# Designing a Nanobody Against a Bacterial Acylphosphatase

The target is an acylphosphatase from Gammaproteobacteria, perhaps one domain of a longer protein. Residues in both chains are numbered sequentially, so the nanobody numbers follow no antibody scheme.

Target sequence: MVRRREWRVCGRVQGVWFRGATRQQGRRLGVSGVARNRVDGSVQVIAEGSDEALQKLAQWLQVGPEHARVDSVVDIDPPSGETLDDGFYVA

Starting binder, our first parent sequence: EVQLQESGGGLVQAGGSLRLSCAASGSTSSITGMGWYRQAPGKQREVVAVIFNNGWTYYVDSVKGRFTISRDNAKNTVYLQMNSLKPEDTAVYYCNVITGGRELRREWGKGTLVTVSS

Folding the sequences together gives this model.
């Protein structure tokens, strides 16, 4: 069953390859989605996939790549309804 | 609110080992993960290892095979066994916990210095 989840990731998460690393994780997990910088310094992540894959992505988002410092991850419910292309992208 | 007490840092020669400990106290029931970050002189604080309540672990590539993270749930204590230490592992090591529900938050210890001499 395909589910949609969205997170707001806060901390030192822009300029540290966070979106690129999220894309790599999403593609490895078979999850469609997008990682997008926001003007307030946070990263928006919207993803669709199986419950298991989304849970693994959510846990990874709490860590991020080596040079990131993730201070918080906020689960956005209900998630935004924007159309997601197949695959995982940076925006 | 969670309080973190680190211990185990010090001076060690390259190739040696150290074991870091970090005890969490206070509002510990909300902890979902525990971990270690490090900050070398002139660098940003960066992840080393994390262990989540479900047993999933994460290690930065530079420490895989040399460092092992573990926890004692009864004591709310996380450990970092550091083997085959290298001078580039020299840093202040910060314990942290991940807490929360809908908004996951991170709390930090004061840090413990690890110095690896060649």

Every structure and every binding outcome here is computed by a prediction model; none is measured.

## CDR2 meets CDR3

Step 1 makes four replacements in the binder, F52L + Y58L in CDR2 and R102P + R105F in CDR3. Computationally, this binder compares very unfavorably with the parent sequence, which we keep. In the parent, F52 packs against target residues Q59, Q62 and V63, Y58 packs on V63, and R102 hydrogen-bonds to the backbone of D75, with a backbone pairing there too. R105 has only slight contact with D71 and S72. The variant gives no pose we can trust, so its new contacts can't be read. One possible contributor is proline, whose ring restricts the backbone where the two chains pair.

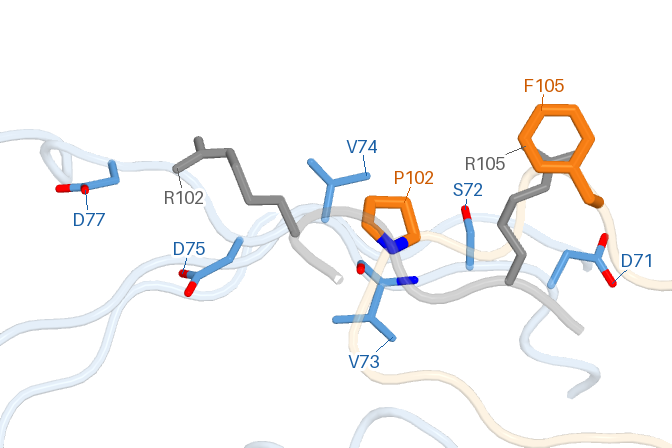
Close-up of R102P and R105F near target residues D71 to D75 and D77, with the old side chains gray, the new ones orange and the target's residues blue. Dashes in these pictures mark polar contacts in a single prediction; the discussion ignores those that don't recur across predictions.

Step 2 tries F52N + R102L. With this pair, the binder is expected to bind much less tightly, and the parent sequence stands. F52 again starts on Q59, Q62 and V63, and R102 on D75. The model commits to no reliable placement for either new side chain. Asparagine is smaller and more polar than phenylalanine, so it probably covers V63 poorly.

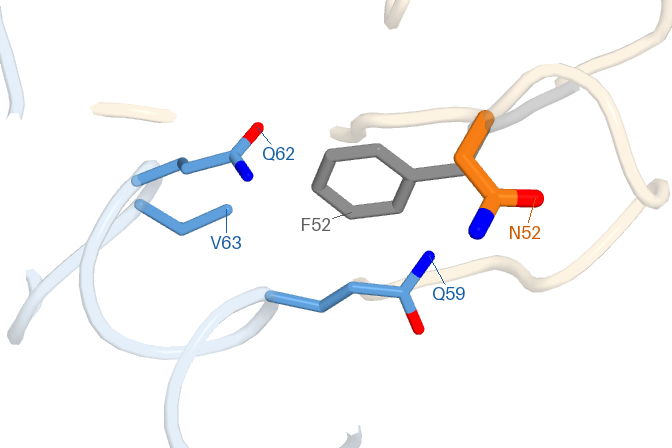
Close-up of F52N with target residues Q59, Q62 and V63.

Step 3 pairs N54T in CDR2 with R102A in CDR3. If both are engineered into this binder, the model expects the target to find it a tighter partner, so this becomes the parent sequence. N54 hydrogen-bonds to the target's Q59; T54 keeps that bond and also packs on Q59, plausibly because threonine offers a methyl group beside its hydroxyl. A102 gives up R102's bonds to D75 and only grazes S72, V73 and V74. Elsewhere, N53 gains a hydrogen bond to Q59, while framework contacts with R12 disappear. We can't say which replacement helps.

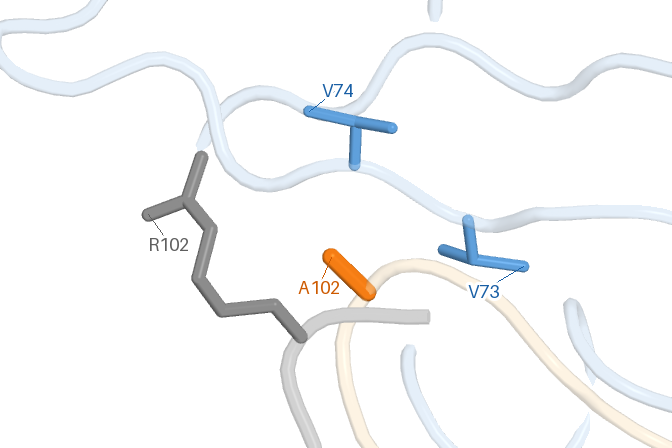
Close-up of R102A near target residues V73 and V74.

## The CDR2 patch around Q59 and V63

Step 4 carries F52V + N53S + Y58F in CDR2 and G101D in CDR3. Model output for this set: strongly impaired binding to the target, so the parent sequence stays. F52 packs on Q59 and V63, N53 hydrogen-bonds to Q59, and Y58 packs on W60 and V63. G101 has no steady contact. The variant's pose is too uncertain to interpret. Y58F removes only a hydroxyl, and valine is still greasy, so the contacts don't explain so large a drop.

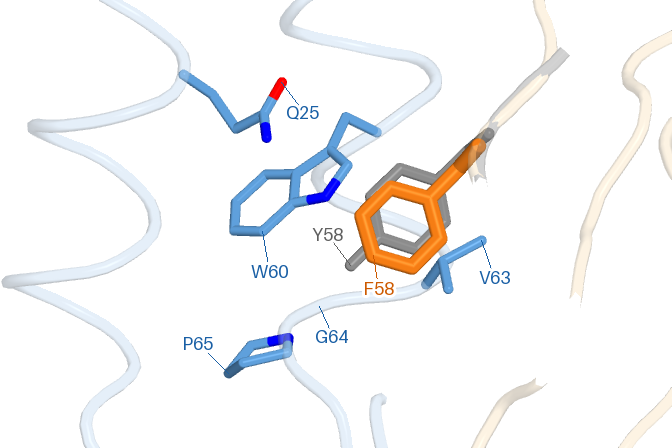
Close-up of Y58F near target residues W60 and V63.

Step 5 stays in CDR2 with F52S + T54I. Computationally, this binder fares far worse than the parent sequence, which remains in place. F52 packs on Q59 and V63; T54 both packs on Q59 and hydrogen-bonds to it. No dependable pose shows what replaces those contacts. Isoleucine's side chain can't form hydrogen bonds, so T54I probably costs the link to Q59, though F52S changes alongside it.

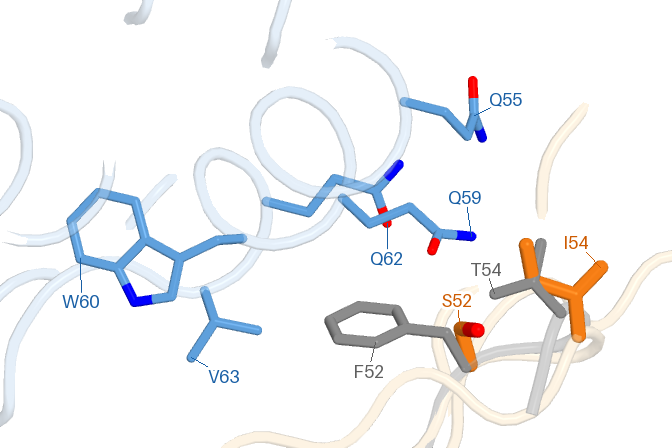
Close-up of T54I and F52S near target residues Q59 and V63.

## The CDR3 strand along Q62 and D71

Step 6 combines F52H in CDR2 with L104K in CDR3. With these replacements, the binder is expected to bind much less tightly, and we go back to the parent sequence. L104 packs on the target's Q62, D71 and S72, and its backbone pairs with D71. The prediction leaves the position of K104 unresolved, and H52 likewise. Lysine places a charge where leucine makes greasy contacts, which may be part of the problem.

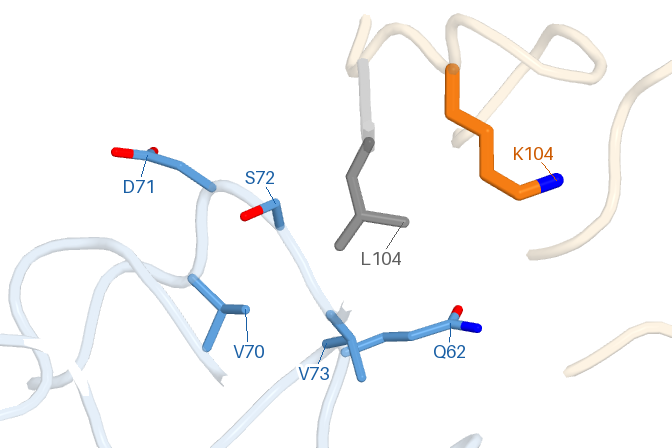
Close-up of L104K with target residues Q62, D71 and S72.

Step 7 makes two CDR3 replacements, L104N + R106K. If they are engineered in, the model expects the target to find the binder a much looser partner; the parent sequence holds. L104 does the packing just described, while the side chain of R106 hydrogen-bonds to the backbone of both Q62 and V70. Neither new residue settles convincingly. Lysine keeps the positive charge but has one side-chain nitrogen to arginine's three, so it may not serve both partners.

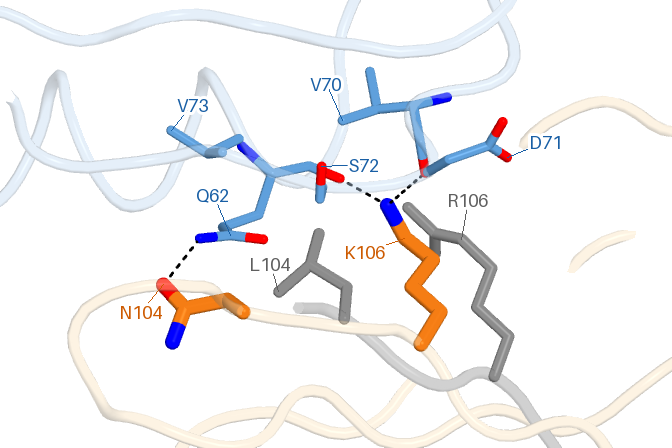
Close-up of L104N and R106K near target residues Q62, V70 and D71.

Step 8 brings V50I in CDR2 and I98L + G101L + E103L in CDR3. Model output for the four: severely impaired binding, so the parent sequence is unchanged. V50 packs on V63. I98 lightly touches Q62 and V63, E103 lightly touches D71 and S72, and G101 touches nothing steadily. Again there is no trustworthy pose. Two of these replacements merely exchange one greasy side chain for another, and the old contacts offer no clear reason for the loss.

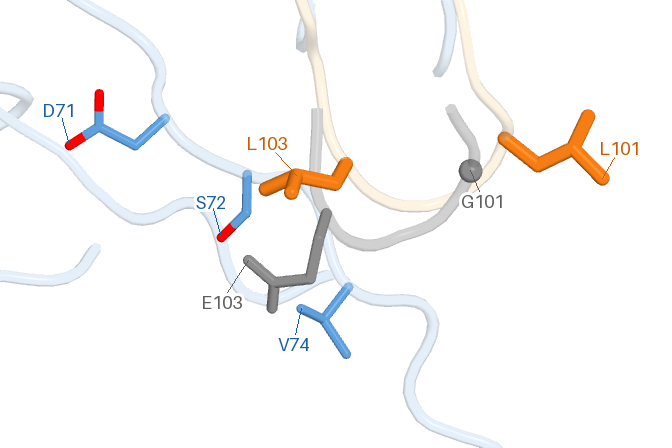
Close-up of G101L and E103L near target residues D71, S72 and V74.

Step 9 puts T54I + W56H + Y58L in CDR2 and L104M in CDR3. Computationally, the binder carrying them compares very poorly with the parent sequence, and we discard it. T54 bonds to Q59, W56 packs on K56, Q59 and W60, Y58 packs on W60 and V63, and L104 packs on Q62, D71 and S72. The model can't place the replacements with confidence. Histidine's ring is smaller than tryptophan's, so W56H likely covers less of W60, but four changes at once hide each one's share.

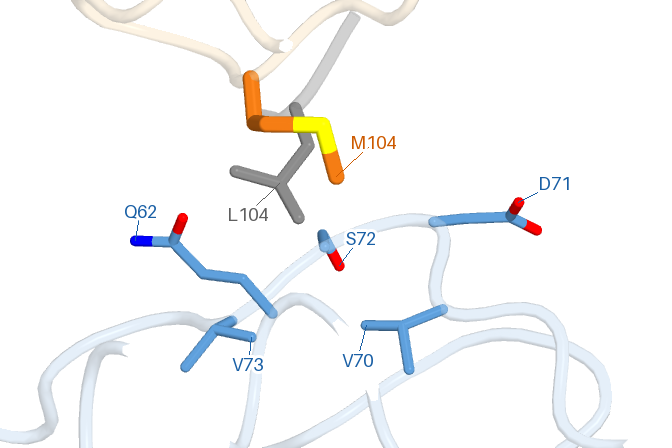
Close-up of L104M with target residues Q62, D71 and S72.

Step 10 tests F52L in CDR2 with A102S + E103W + L104F in CDR3. With this set, the binder is expected to bind far less tightly, and the parent sequence carries on. F52 and L104 are the packers here; A102 and E103 make only slight contact with the strand from D71 to V74. What the new side chains do is left undetermined. Two large aromatic rings side by side may crowd this stretch.

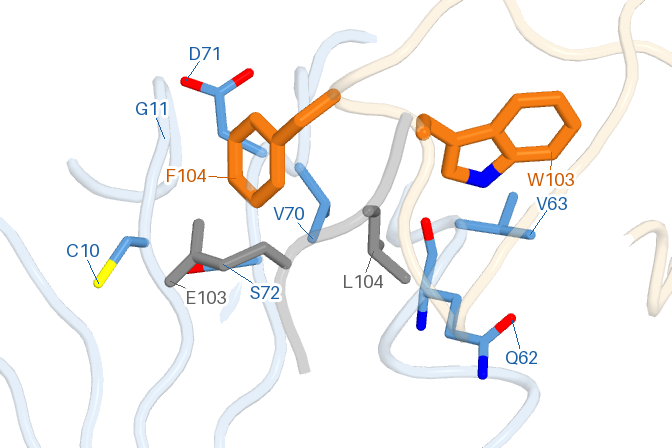
Close-up of L104F and E103W near target residues Q62, D71 and S72.

Step 11 joins Y58M in CDR2 to A102R + E103T + L104T in CDR3. If these are engineered in, the model expects a tighter partner for the target, and the variant becomes the parent sequence. M58 still packs on W60 and V63. R102, the starting residue restored, packs on D75 and pairs with its backbone. T103 packs on V74. T104 packs on Q62 and hydrogen-bonds to it, and its backbone now pairs with V73 instead of D71. Threonine's mix of hydroxyl and methyl seems to suit Q62, although the four changes can't be credited separately. N53 loses its bond to Q59.

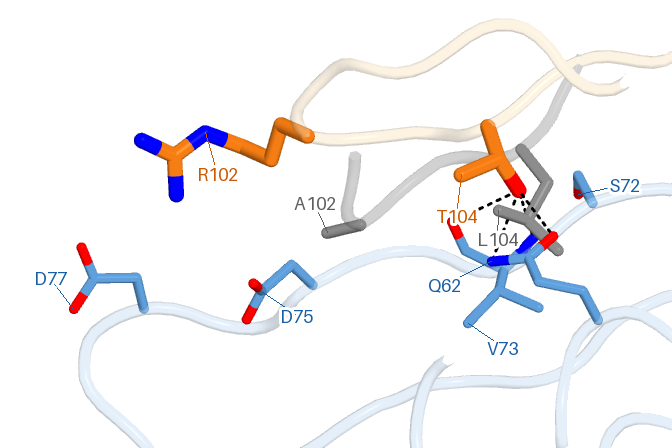
Close-up of L104T and A102R near target residues Q62, V73 and D75.

Step 12 makes G101R + R106H in CDR3. Model output for the pair: improved binding to the target, so it is the new parent sequence. R101, like G101, has no steady target contact. H106 keeps the side-chain hydrogen bonds to the backbone of Q62 and V70, but the packing that R106 has on Q62, V70 and D71 is no longer seen. Nothing in these contacts accounts for the gain.

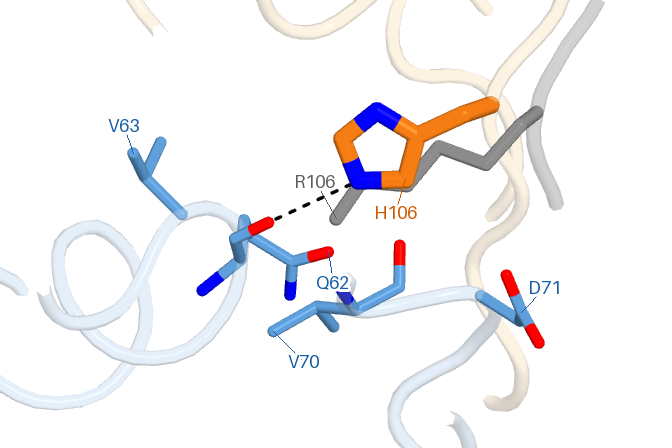
Close-up of R106H with target residues Q62, V70 and D71.

## Both loops and the framework edge

Step 13 places F52I in CDR2 and T99I in CDR3. Computationally, this binder compares favorably with its parent sequence and replaces it. F52 packs on Q59 and Q62; I52 keeps only Q59. Residue 99 makes no steady contact before or after. The framework moves closer: Q44 packs on R12, the backbone of R45 hydrogen-bonds to R12, and V47 packs on E66. Meanwhile M58 loses W60, and R102 loses its backbone pairing with D75. The framework contacts may offset those losses.

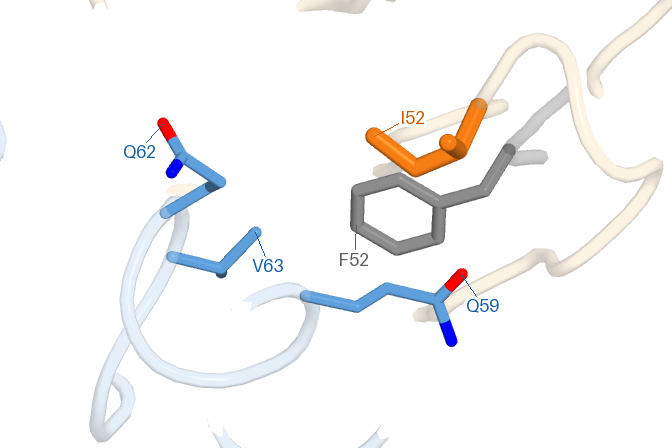
Close-up of F52I with target residues Q59, Q62 and V63.

Step 14 carries I52T + R102K + T104I + H106R. With these, the binder is expected to bind much less tightly, and the parent sequence stays. In that parent, R102 forms a salt bridge with D75, T104 hydrogen-bonds to Q62, and H106 bonds to Q62 and to the backbone of V70. The variant's arrangement is too doubtful to describe. Isoleucine at 104 can't replace threonine's side-chain hydrogen bond, one likely cost among four changes.

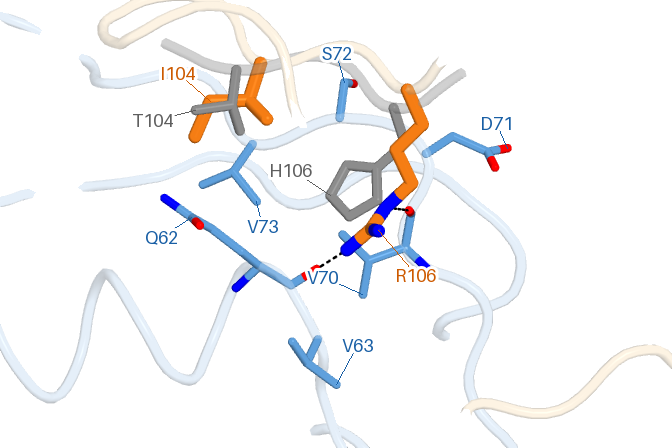
Close-up of H106R and T104I near target residues Q62, V70 and D71.

Step 15 makes V50A + T54S in CDR2 and R102K + T103V in CDR3. If they are engineered in, the model expects a far looser partner, so the parent sequence remains. This time the contacts are readable. S54 keeps the bond to Q59, and K102 trades the salt bridge with D75 for one with D77. V103 still packs on V74 but loses T103's hydrogen bond to the backbone of D75. A50 hardly reaches V63, presumably because alanine is smaller than valine.

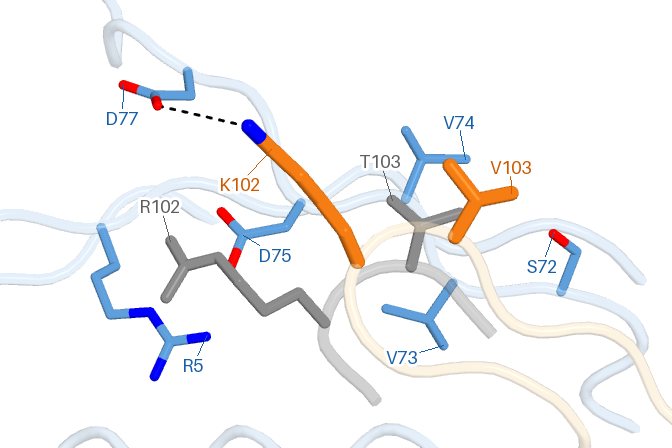
Close-up of R102K and T103V near target residues V74, D75 and D77.

Step 16 tries R102L + T104N in CDR3. Model output: strongly impaired binding, and the parent sequence is retained. R102 starts in its salt bridge with D75, and T104 starts on Q62, packing and hydrogen-bonding. No new contacts can be assigned. Leucine has no charge to pair with D75, which probably hurts, although T104N changes at the same time.

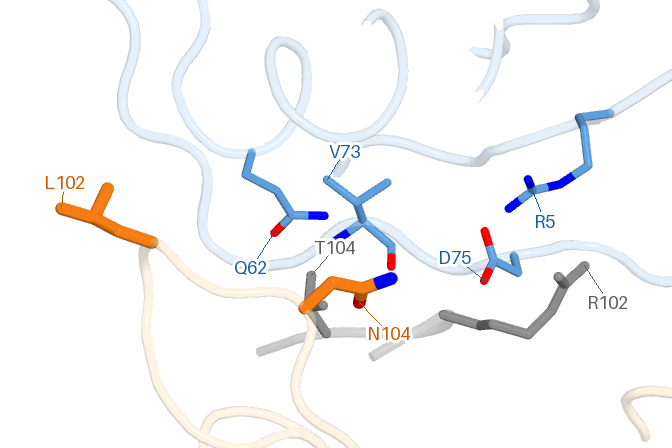
Close-up of T104N and R102L near target residues Q62 and D75.

Step 17 tests I98V + H106S, also in CDR3. Computationally, the binder falls far short of the parent sequence, which is kept. V98 still packs on Q62. S106 bonds to Q62 and to the backbone of V70, but drops the bond to the backbone of Q62 and the packing on Q62 and V70; serine is probably too small to hold them all. T54 also loses its bond to Q59.

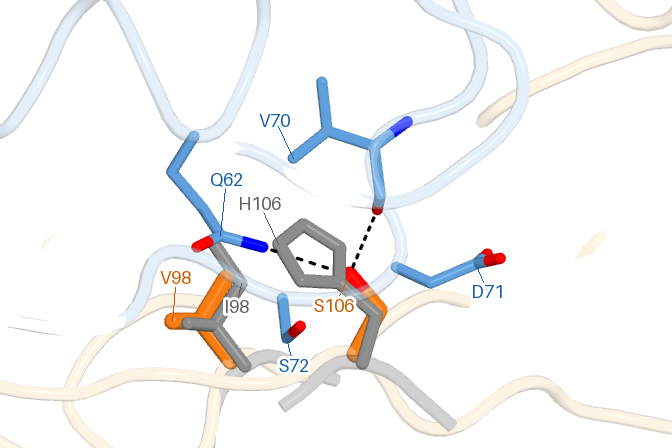
Close-up of H106S and I98V near target residues Q62, V70 and D71.

Step 18 combines I98V + T103R + T104I + H106R. With this set, the binder is expected to bind much less tightly, and the parent sequence stands. T103 packs on V74 and hydrogen-bonds to the backbone of D75, while T104 and H106 hold Q62. The replacements find no convincing position. T104I again removes a side chain able to hydrogen-bond with Q62, a plausible part of the loss.

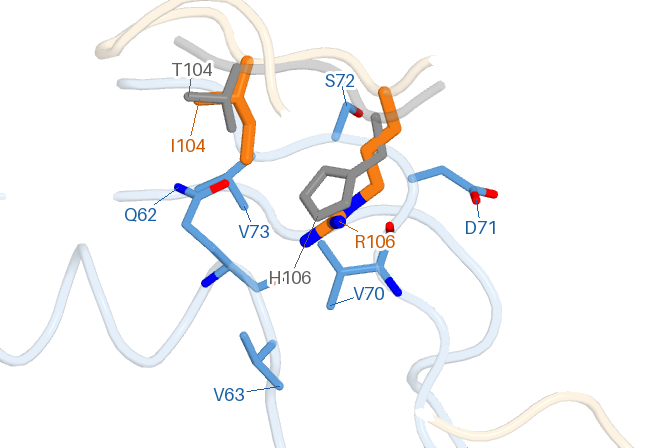
Close-up of H106R and T104I near target residues Q62, V70 and D71.

Step 19 pairs W56L in CDR2 with T103I in CDR3. If both are engineered in, the model expects the target to find the binder a much looser partner, so the parent sequence stays. L56 packs on Q59 but no longer on W60. I103 packs on V74 but loses the hydrogen bond to the backbone of D75, as expected of a side chain that is all hydrocarbon. R102 also gives up its salt bridge with D75.

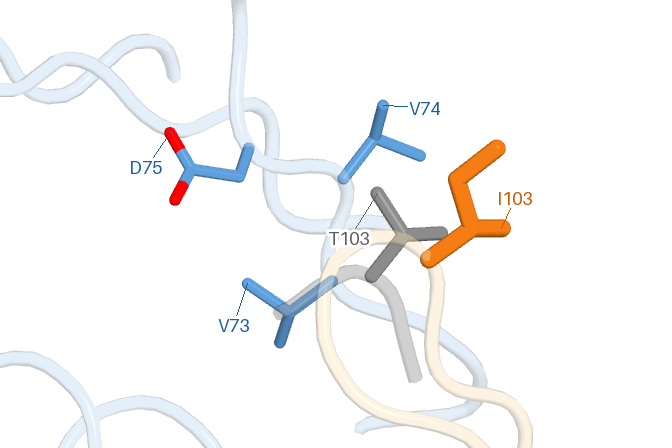
Close-up of T103I with target residues V73, V74 and D75.

The best design is therefore the one from step 13, predicted to bind far better than the starting binder, with a confidently modelled interface.

Final binder sequence: EVQLQESGGGLVQAGGSLRLSCAASGSTSSITGMGWYRQAPGKQREVVAVIINTGWTMYVDSVKGRFTISRDNAKNTVYLQMNSLKPEDTAVYYCNVIIGRRTTRHEWGKGTLVTVSS

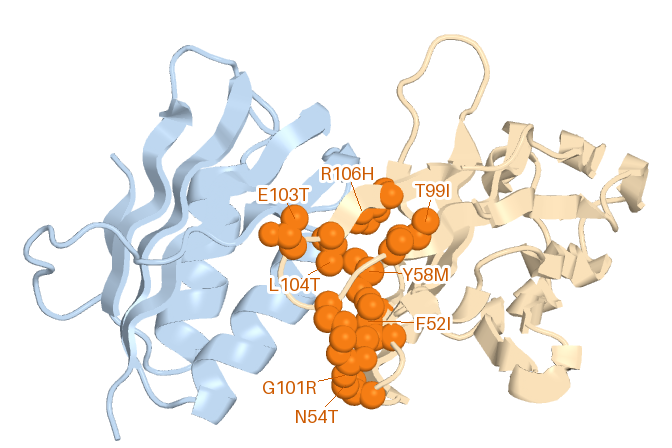
The whole final complex, with the target pale blue, the binder pale orange and the side chains that differ from the start shown as orange spheres.

## What this target wants from a binder

The predictions favor a CDR3 that pairs with the target strand from D71 to D75 and reaches Q62. At 104, a compact side chain that both packs and hydrogen-bonds looks best: threonine appears in the improved designs, while lysine, asparagine, methionine, phenylalanine and isoleucine appear only in poorer ones. At 103, threonine again does well, touching V74 and the backbone of D75; valine and isoleucine keep the packing but lose the bond. At 106, favor a side chain that can hydrogen-bond to the backbone of both Q62 and V70. Histidine and arginine both do so, with histidine in the best design.

Position 102 is less clear. Alanine and arginine each arrive with an improvement, but in the final design arginine's salt bridge with D75 seems worth keeping.

In CDR2, position 54 wants a hydrogen bond to Q59, and threonine serves better than isoleucine; serine keeps the bond but is tested only in poor company. Position 56 favors tryptophan's broad ring against Q59 and W60, and position 50 favors valine against V63. Position 52 favors a greasy side chain, yet leucine and valine appear in failed combinations, so isoleucine's success is no general rule.

Avoid small or polar residues at 52, and side chains that can't hydrogen-bond at 54, 103 and 104. Since every step changes several residues together, these are leanings to test one replacement at a time.